# A nanobody against a bacterial NIPSNAP domain

Let's begin with a glutamate. It projects from a helix of our target, a bacterial NIPSNAP domain-containing protein, and the nanobody's CDR2 loop gathers around it. Every structure and binding effect here is computed from a model of the interface, not measured.

Target: MIAQLRTYTINKGMMDDWLKVFREDIVPLCRSMGIGVESAWVNDEGTQFTWIRTFEDAEDIERKEAAMYGSEWWDENVTMVRSHLAHREFTVVNPVEFE

Starting nanobody: QVQLVETGGGLVQPGGSLRLSCTASGFTSNLRIMNWVRQAPGKGLEWLSGITGFLGYTYYADSVKGRFTISRDNAKNTLYLQMNSLQPDDTAVYFCAKGLHFFRDDDNPLEALDYWGQGTQVTVSS

The predicted pose of the binder on its target:
């Protein structure tokens, strides 16, 4: 298992609208491609949104993102999605086991 | 240390072809998306093409789609750009650039590039 840790800076006043888009559109789209959605978090200031999506391995990231970003939904909606986001950061992360 | 060295630039007539090469060292290039970028005289940077790390998906800017072909040889750690049907407005310095990730970011591809070569000059004129 491999994951992307993604942190978005949300445009001022748009967090509630973003959370609706995330819940209603992004999560189902990811899951339809077999991408796991593990957790999502908002900072206390209400300005940043952090979430983790999971894949089987590095090739699986390439395959599933090509399918998702090449989808008709994404083509029709990418401008609406990105209109909520001032900045995107992400990094590839590996699981750490602990008790 | 990361090093990218471009070769294959030169002077060519309109309608001609060139193949650029980029030899990478200091990292495993199949773990990163590799890209071609150009800068025409007096202009900003223009992303042209990228190839993903593992599955080799290719992406092109509309300005070069159908004329340019990106490829790579992982055994030689070398990236290629085949340029056909060259026109005077293709005159630029061409850069090879390493991505931060092995996959495409479909925002601004220029923002996801962390290392650049020194560039190779391509001049298209009669």
């Amino acid at each position: 298992m491999i994951a992307q840790l993604r942190t978005y800076t949300i445009n001022k006043g748009m967090m509630d609208d973003w959370l609706k888009v995330f819940r209603e559109d992004i999560v189902p789209l990811c899951r339809s491609m077999g991408i796991g959605v593990e957790s999502a978090w908002v900072n206390d200031e209400g300005t940043q949104f952090t979430w983790i999506r999971t894949f089987e391995d590095a090739e699986d990231i390439e395959r599933k993102e090509a399918a998702m970003y090449g989808s008709e939904w994404w083509d029709e909606n990418v401008t609406m999605v990105r209109s909520h986001l001032a900045h995107r950061e992400f990094t590839v992360v590996n699981p750490v086991e602990f008790e | 240390q990361v090093q990218l060295v471009e070769t294959g630039g030169g002077l060519v007539q309109p309608g001609g072809s060139l193949r650029l090469s980029c030899t990478a060292s200091g990292f495993t290039s199949n773990l990163r998306i590799m890209n071609w970028v150009r800068q025409a005289p007096g202009k900003g940077l223009e992303w042209l093409s990228g190839i993903t790390g593992f599955l080799g998906y290719t992406y092109y800017a509309d300005s070069v789609k159908g004329r340019f072909t990106i490829s790579r040889d992982n055994a030689k750690n070398t990236l290629y750009l085949q340029m056909n049907s060259l026109q005077p407005d293709d005159t630029a310095v061409y850069f090879c650039a390493k991505g931060l990730h092995f996959f495409r970011d479909d925002d601004n591809p220029l923002e996801a590039l962390d290392y650049w070569g020194q560039g190779t000059q391509v001049t298209v004129s009669s």

Numbering runs sequentially along each chain, and residues are the binder's unless I assign them to the target. Our glutamate is target E62. Nearby, CDR3 reaches toward target R82, R88 and F90. We compare each mutant with the best design so far, the reference, and carry substitutions forward only when they improve on it.

## The loops around the glutamate's helix

Taken together, F54W+F103V+D106R appears to strongly disfavor predicted binding. In the reference, F54 lies against target A58, E59 and E62, F103 meets target I61 and F90, and D106 forms a salt bridge with target R82. The mutant has no reliable placement, so we cannot apportion blame among added bulk, a lost ring and a reversed charge.

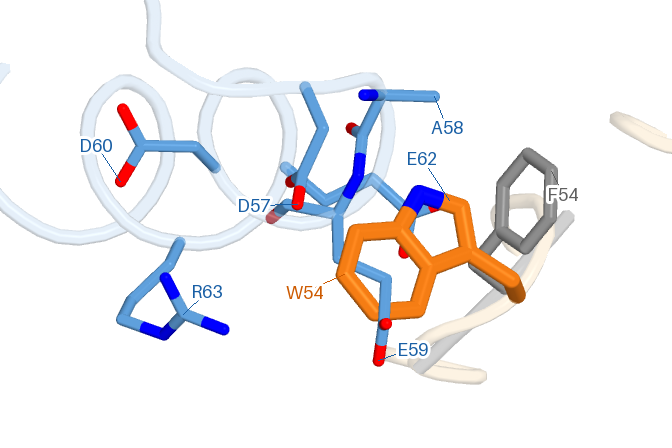
F54W overlaid on the reference pose near target A58, E59 and E62, with the old side chain gray, the new one orange and target residues blue. Here and below, any dashes link polar atoms that lie close in one sampled model; only those that persist from model to model count as bonds in the text.

The thing to know about G53H is that it strengthens the predicted interaction. Glycine and histidine both hydrogen-bond to target E62 through the backbone, so the contacts don't explain the gain. Perhaps replacing flexible glycine steadies CDR2. This mutant becomes our reference.

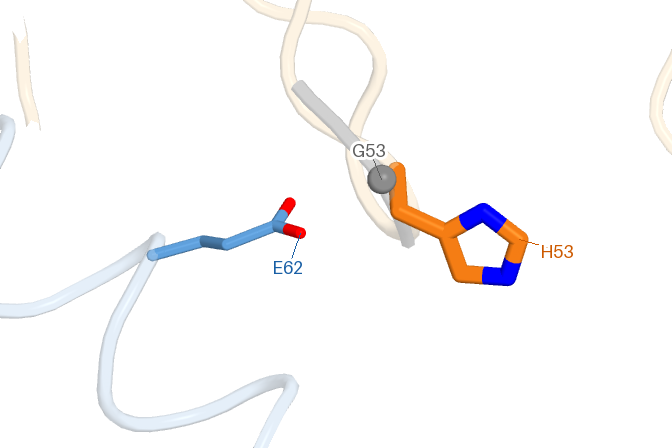
G53H beside target E62.

The Y57R variant is predicted to bind far worse. Tyrosine rests against target E62 and A66, while arginine keeps only the alanine, despite a charge that might suit glutamate. L55 also loses target E59, and F103 replaces F102 against target Y69. A flat ring probably fits this helix better than a flexible chain.

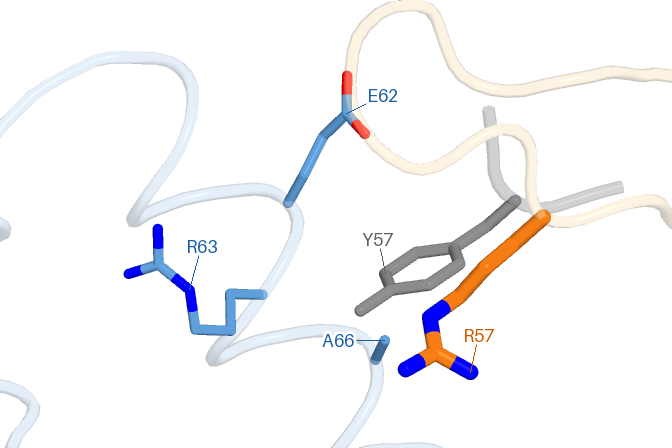
Y57R beside target E62, R63 and A66.

Taken on its own, L55N appears to strongly disfavor binding in the model. Leucine lies across target E59, E62 and R63, whereas the asparagine mutant finds no convincing position. Charged residues have hydrocarbon stems, and a nonpolar side chain likely covers them better.

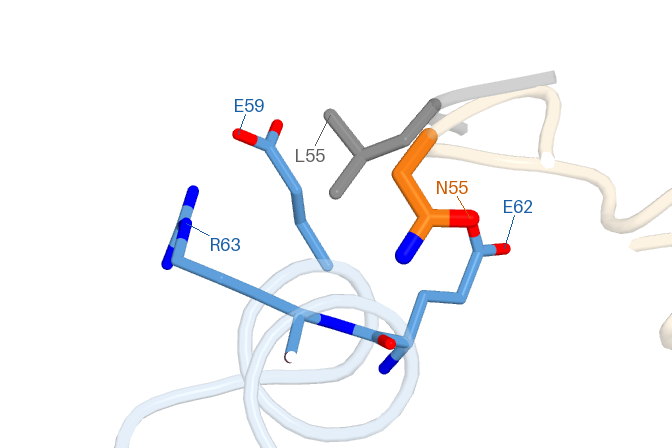
L55N overlaid on the reference pose near target E59, E62 and R63.

The thing to know about T52K is that it greatly weakens the predicted interaction. Threonine nestles against target E62 and hydrogen-bonds to it; with lysine, the complex becomes uncertain. Lysine may simply be too long here, however complementary its charge.

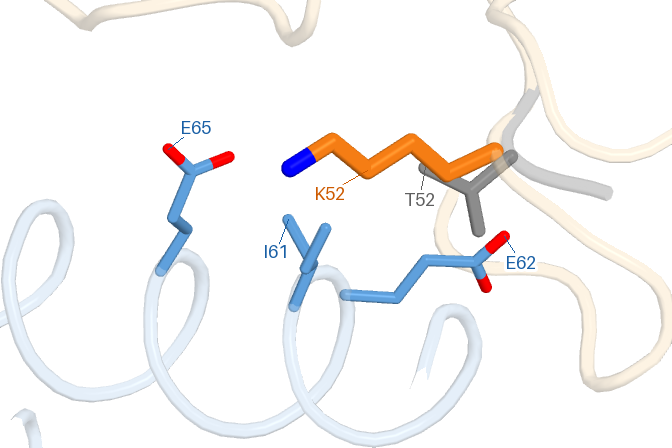
T52K overlaid on the reference pose near target I61, E62 and E65.

## Position 106 and the target's strand

The D106F variant is predicted to bind better. In the current reference, this CDR3 aspartate only grazes target R82 and R88. Phenylalanine settles against target F90, as does neighboring D105, while D107 loses its close packing with target R82. Aromatic contact seems worth more than a loosely engaged charge, and we keep it.

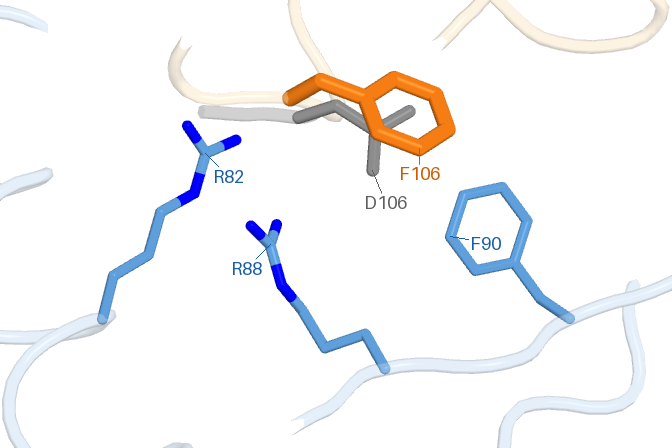
D106F beside target R82, R88 and F90.

As a set, R32G+Y57F+F106Y appears to favor predicted binding. In CDR1, R32 has no stable contact and G32 just brushes target E62. F57 retains tyrosine's contact with target A66. Y106 stays against target F90 and adds a backbone hydrogen bond with target R82. We can't credit any one substitution, but all three enter the reference.

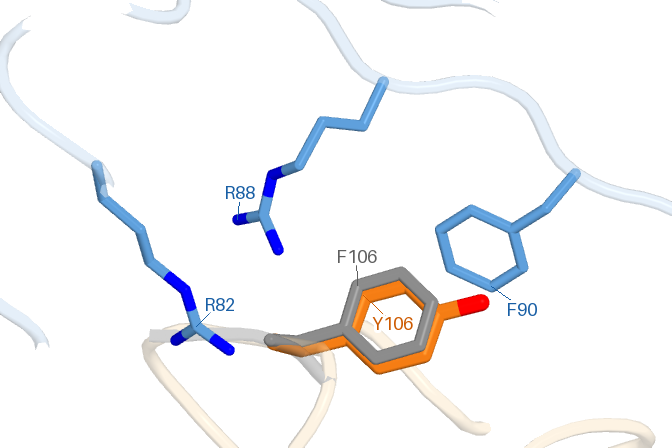
F106Y beside target R82, R88 and F90.

The thing to know about Y106F is that it leaves the predicted interaction essentially alone. The ring still meets target F90, the backbone bond with target R82 disappears, and D105 gains a salt bridge to target R53. The hydroxyl therefore looks dispensable, suggesting that the preceding gain owes more to R32G, Y57F or both. The reference keeps tyrosine.

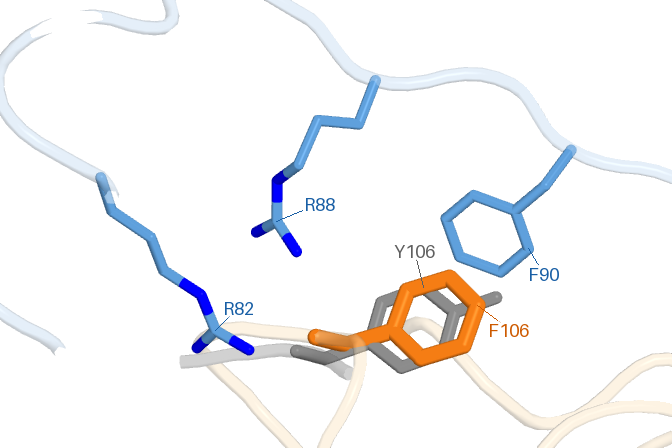
Y106F beside target R82, R88 and F90.

## CDR3 across strand and helix

The H101Y variant is predicted to bind worse. Histidine touches target F90 and T91 and hydrogen-bonds to the former's backbone. Tyrosine bonds to target T91 instead and extends to target V92, while Y106 loses its bond with target R82. The extra reach apparently doesn't repay those losses.

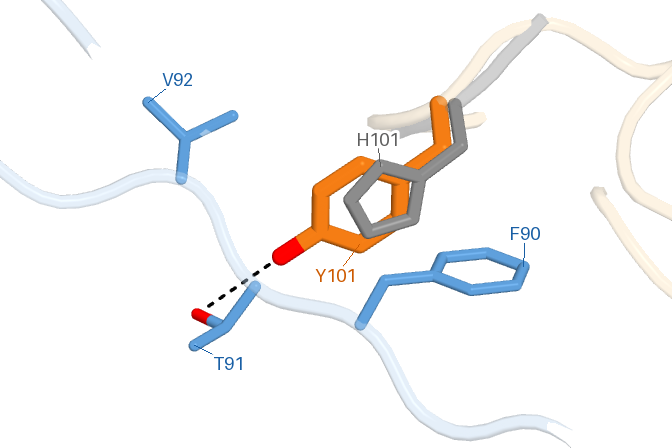
H101Y beside target F90, T91 and V92.

Taken together, H53V+H101V+F102M appears to strongly disfavor modelled binding. V53 preserves the backbone bond to target E62. V101 still touches target F90 but gives up the hydrogen bond and target T91, and M102 keeps target E65 but loses target Y69. The CDR3 losses are plausible causes, though neither is isolated.

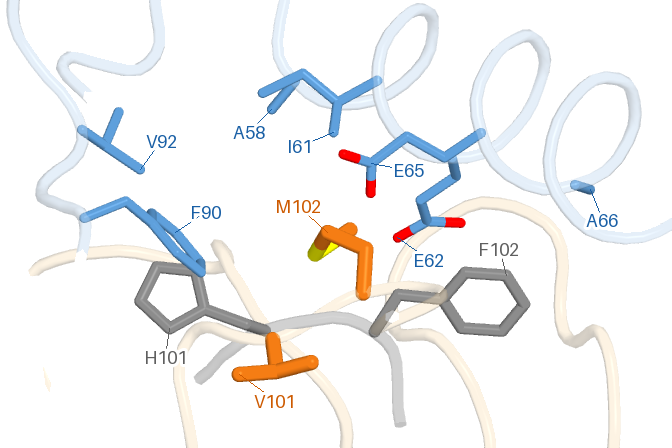
F102M and H101V near target I61, E62, E65 and F90.

The thing to know about H101V+F102R+D105I is that it greatly weakens the computed interaction. In the reference, D105 forms a salt bridge with target R6, a hydrogen bond with target Y69 and a backbone bond with target R88. Isoleucine makes no lasting contact. V101 again loses its hydrogen bond, and R102 leaves target E65 and Y69. R104 and Y106 shed contacts too, suggesting that much of CDR3 loosens.

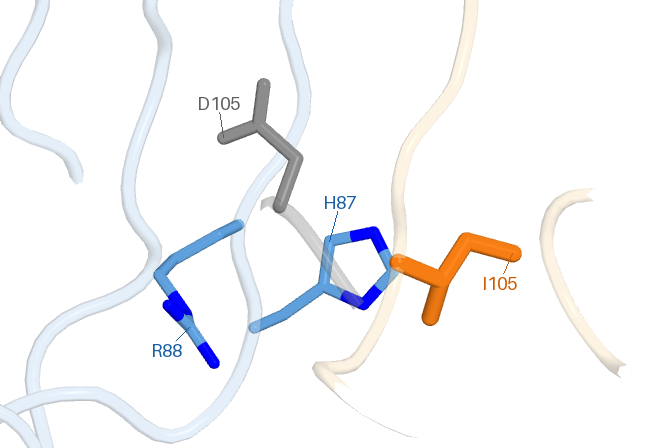
D105I near target H87 and R88, with the reference binder overlaid on the mutant's pose.

The G32A+H101D+Y106N variant is expected to bind far worse. A32 loses glycine's faint touch on target E62. D101 only skims target F90, and N106 leaves that ring to brush target R82 and R88. D105 also loses target F90, though it gains a salt bridge with target R88. Uncovering the phenylalanine may be the main cost.

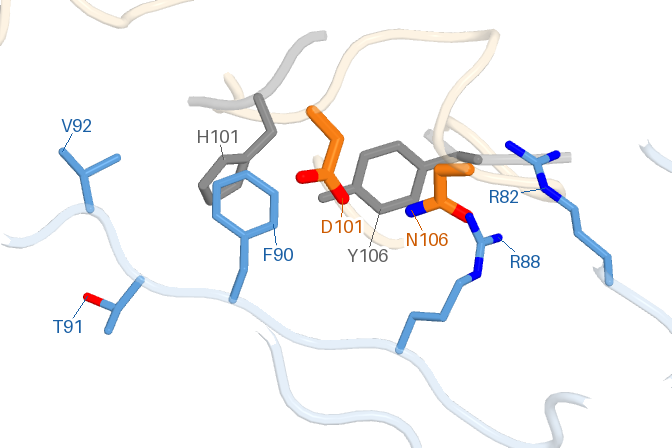
H101D and Y106N near target R82, R88, F90 and T91.

In combination, H53M+L55Y+D105Y appears to strongly disfavor predicted binding. Both CDR2 positions keep their contacts, Y55 adds a hydrogen bond to target E59, and L31 reaches target I61. Y105 gains bonds with target Y8 and R82 but forfeits the salt bridge to target R6, while H101 loses its bond to the strand. I suspect those losses outweigh the gains, although the substitutions aren't separated.

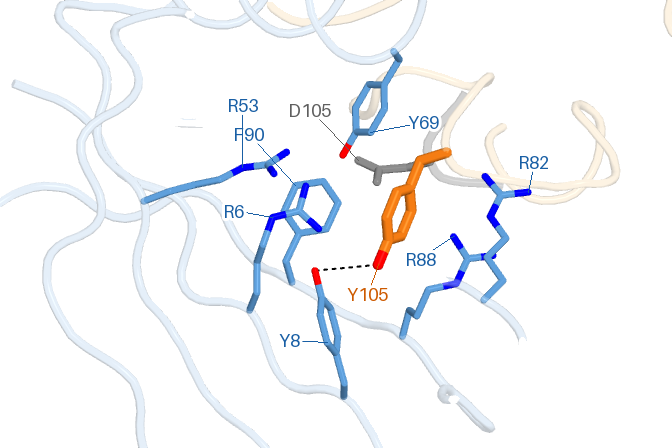
D105Y among target R6, Y8, Y69, R82 and R88.

The thing to know about F102Y is that it weakens the predicted interaction. Both rings lie against target E65 and Y69, so the contacts offer no explanation. Possibly the hydroxyl sheds water without finding a partner.

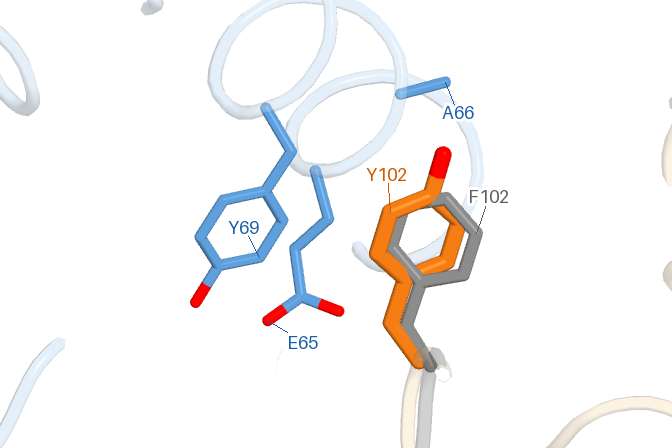
F102Y beside target E65, A66 and Y69.

The I33L+H101L+Y106F variant is predicted to bind worse. Neither residue at 33 steadily engages the target. L101 stays against target F90 but loses the hydrogen bond and target T91, and F106 drops the bond with target R82. Since Y106F alone looks neutral, suspicion falls on H101L, though I33L could act indirectly.

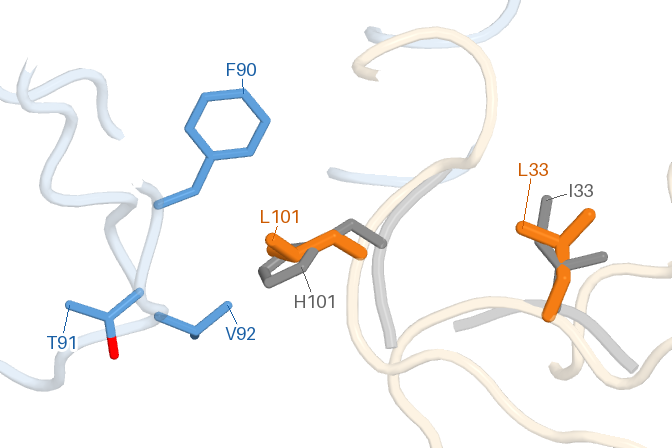
H101L and I33L, shown with target F90, T91 and V92.

## CDR2 along the helix face

Taken on its own, L55D appears to strongly disfavor computed binding. The backbone bond to target E62 survives, but leucine's packing vanishes and a negative charge sits near target E59 and E62. Repulsion probably contributes, but neutral asparagine also fares badly, so lost nonpolar contact is the likelier common cause.

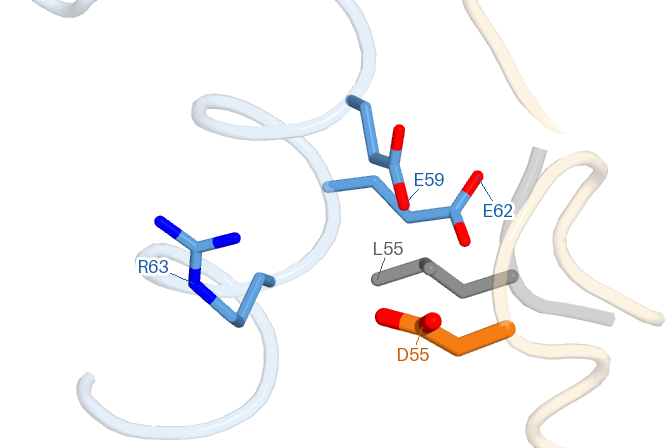
L55D beside target E59, E62 and R63.

The thing to know about F57L is that it weakens the predicted interaction. Phenylalanine covers target A66, which leucine scarcely reaches. Together with the arginine result, this suggests that a broad ring matters here.

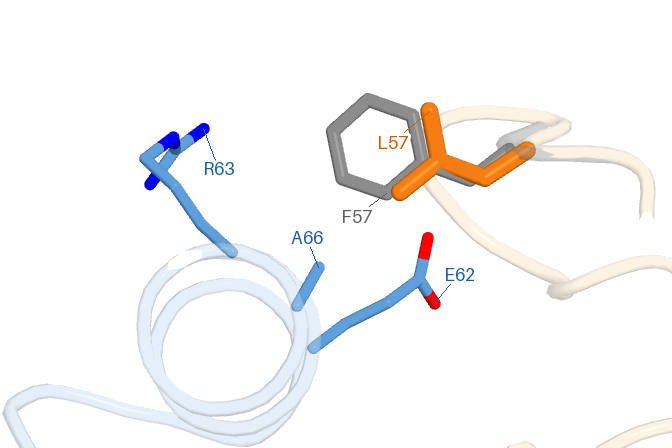
F57L beside target E62, R63 and A66.

## The whole interface

The best design overall is R32G+G53H+Y57F+D106Y. Its interface is confidently modelled, and it is predicted to bind far better than the start.

Its sequence: QVQLVETGGGLVQPGGSLRLSCTASGFTSNLGIMNWVRQAPGKGLEWLSGITHFLGFTYYADSVKGRFTISRDNAKNTLYLQMNSLQPDDTAVYFCAKGLHFFRDYDNPLEALDYWGQGTQVTVSS

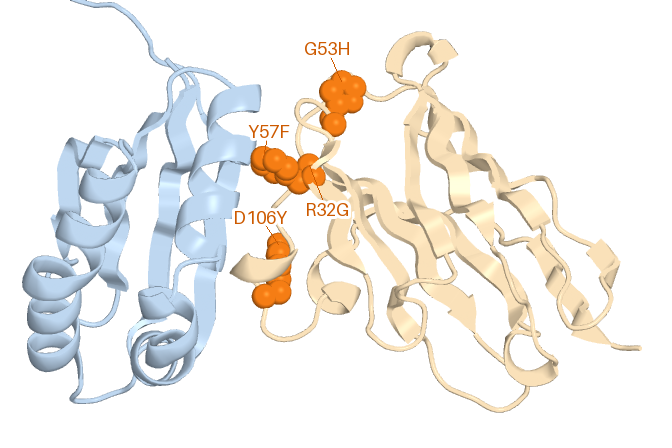
The whole final complex, with the target pale blue, the binder pale orange and side chains that differ from the start as orange spheres.

So what does this target want? Around target E62, the predictions favor a CDR2 that offers backbone hydrogen bonds from positions 53 to 55, with compact threonine at 52 and histidine over glycine at 53. Leucine at 55 and an aromatic ring at 57 cover the helix, alongside F54, which is never varied alone.

In CDR3, they favor histidine at 101 to bond with the strand, phenylalanine at 102 against target E65 and Y69, and phenylalanine or tyrosine at 106 against target F90. Aspartate at 105, paired with target R6, and glycine at 32 in CDR1 are supported only by combined substitutions.

The predictions argue against long positive side chains at 52 and 57, small polar or acidic ones at 55, a hydroxyl on the ring at 102, and giving up the hydrogen bond from H101 to the target's backbone.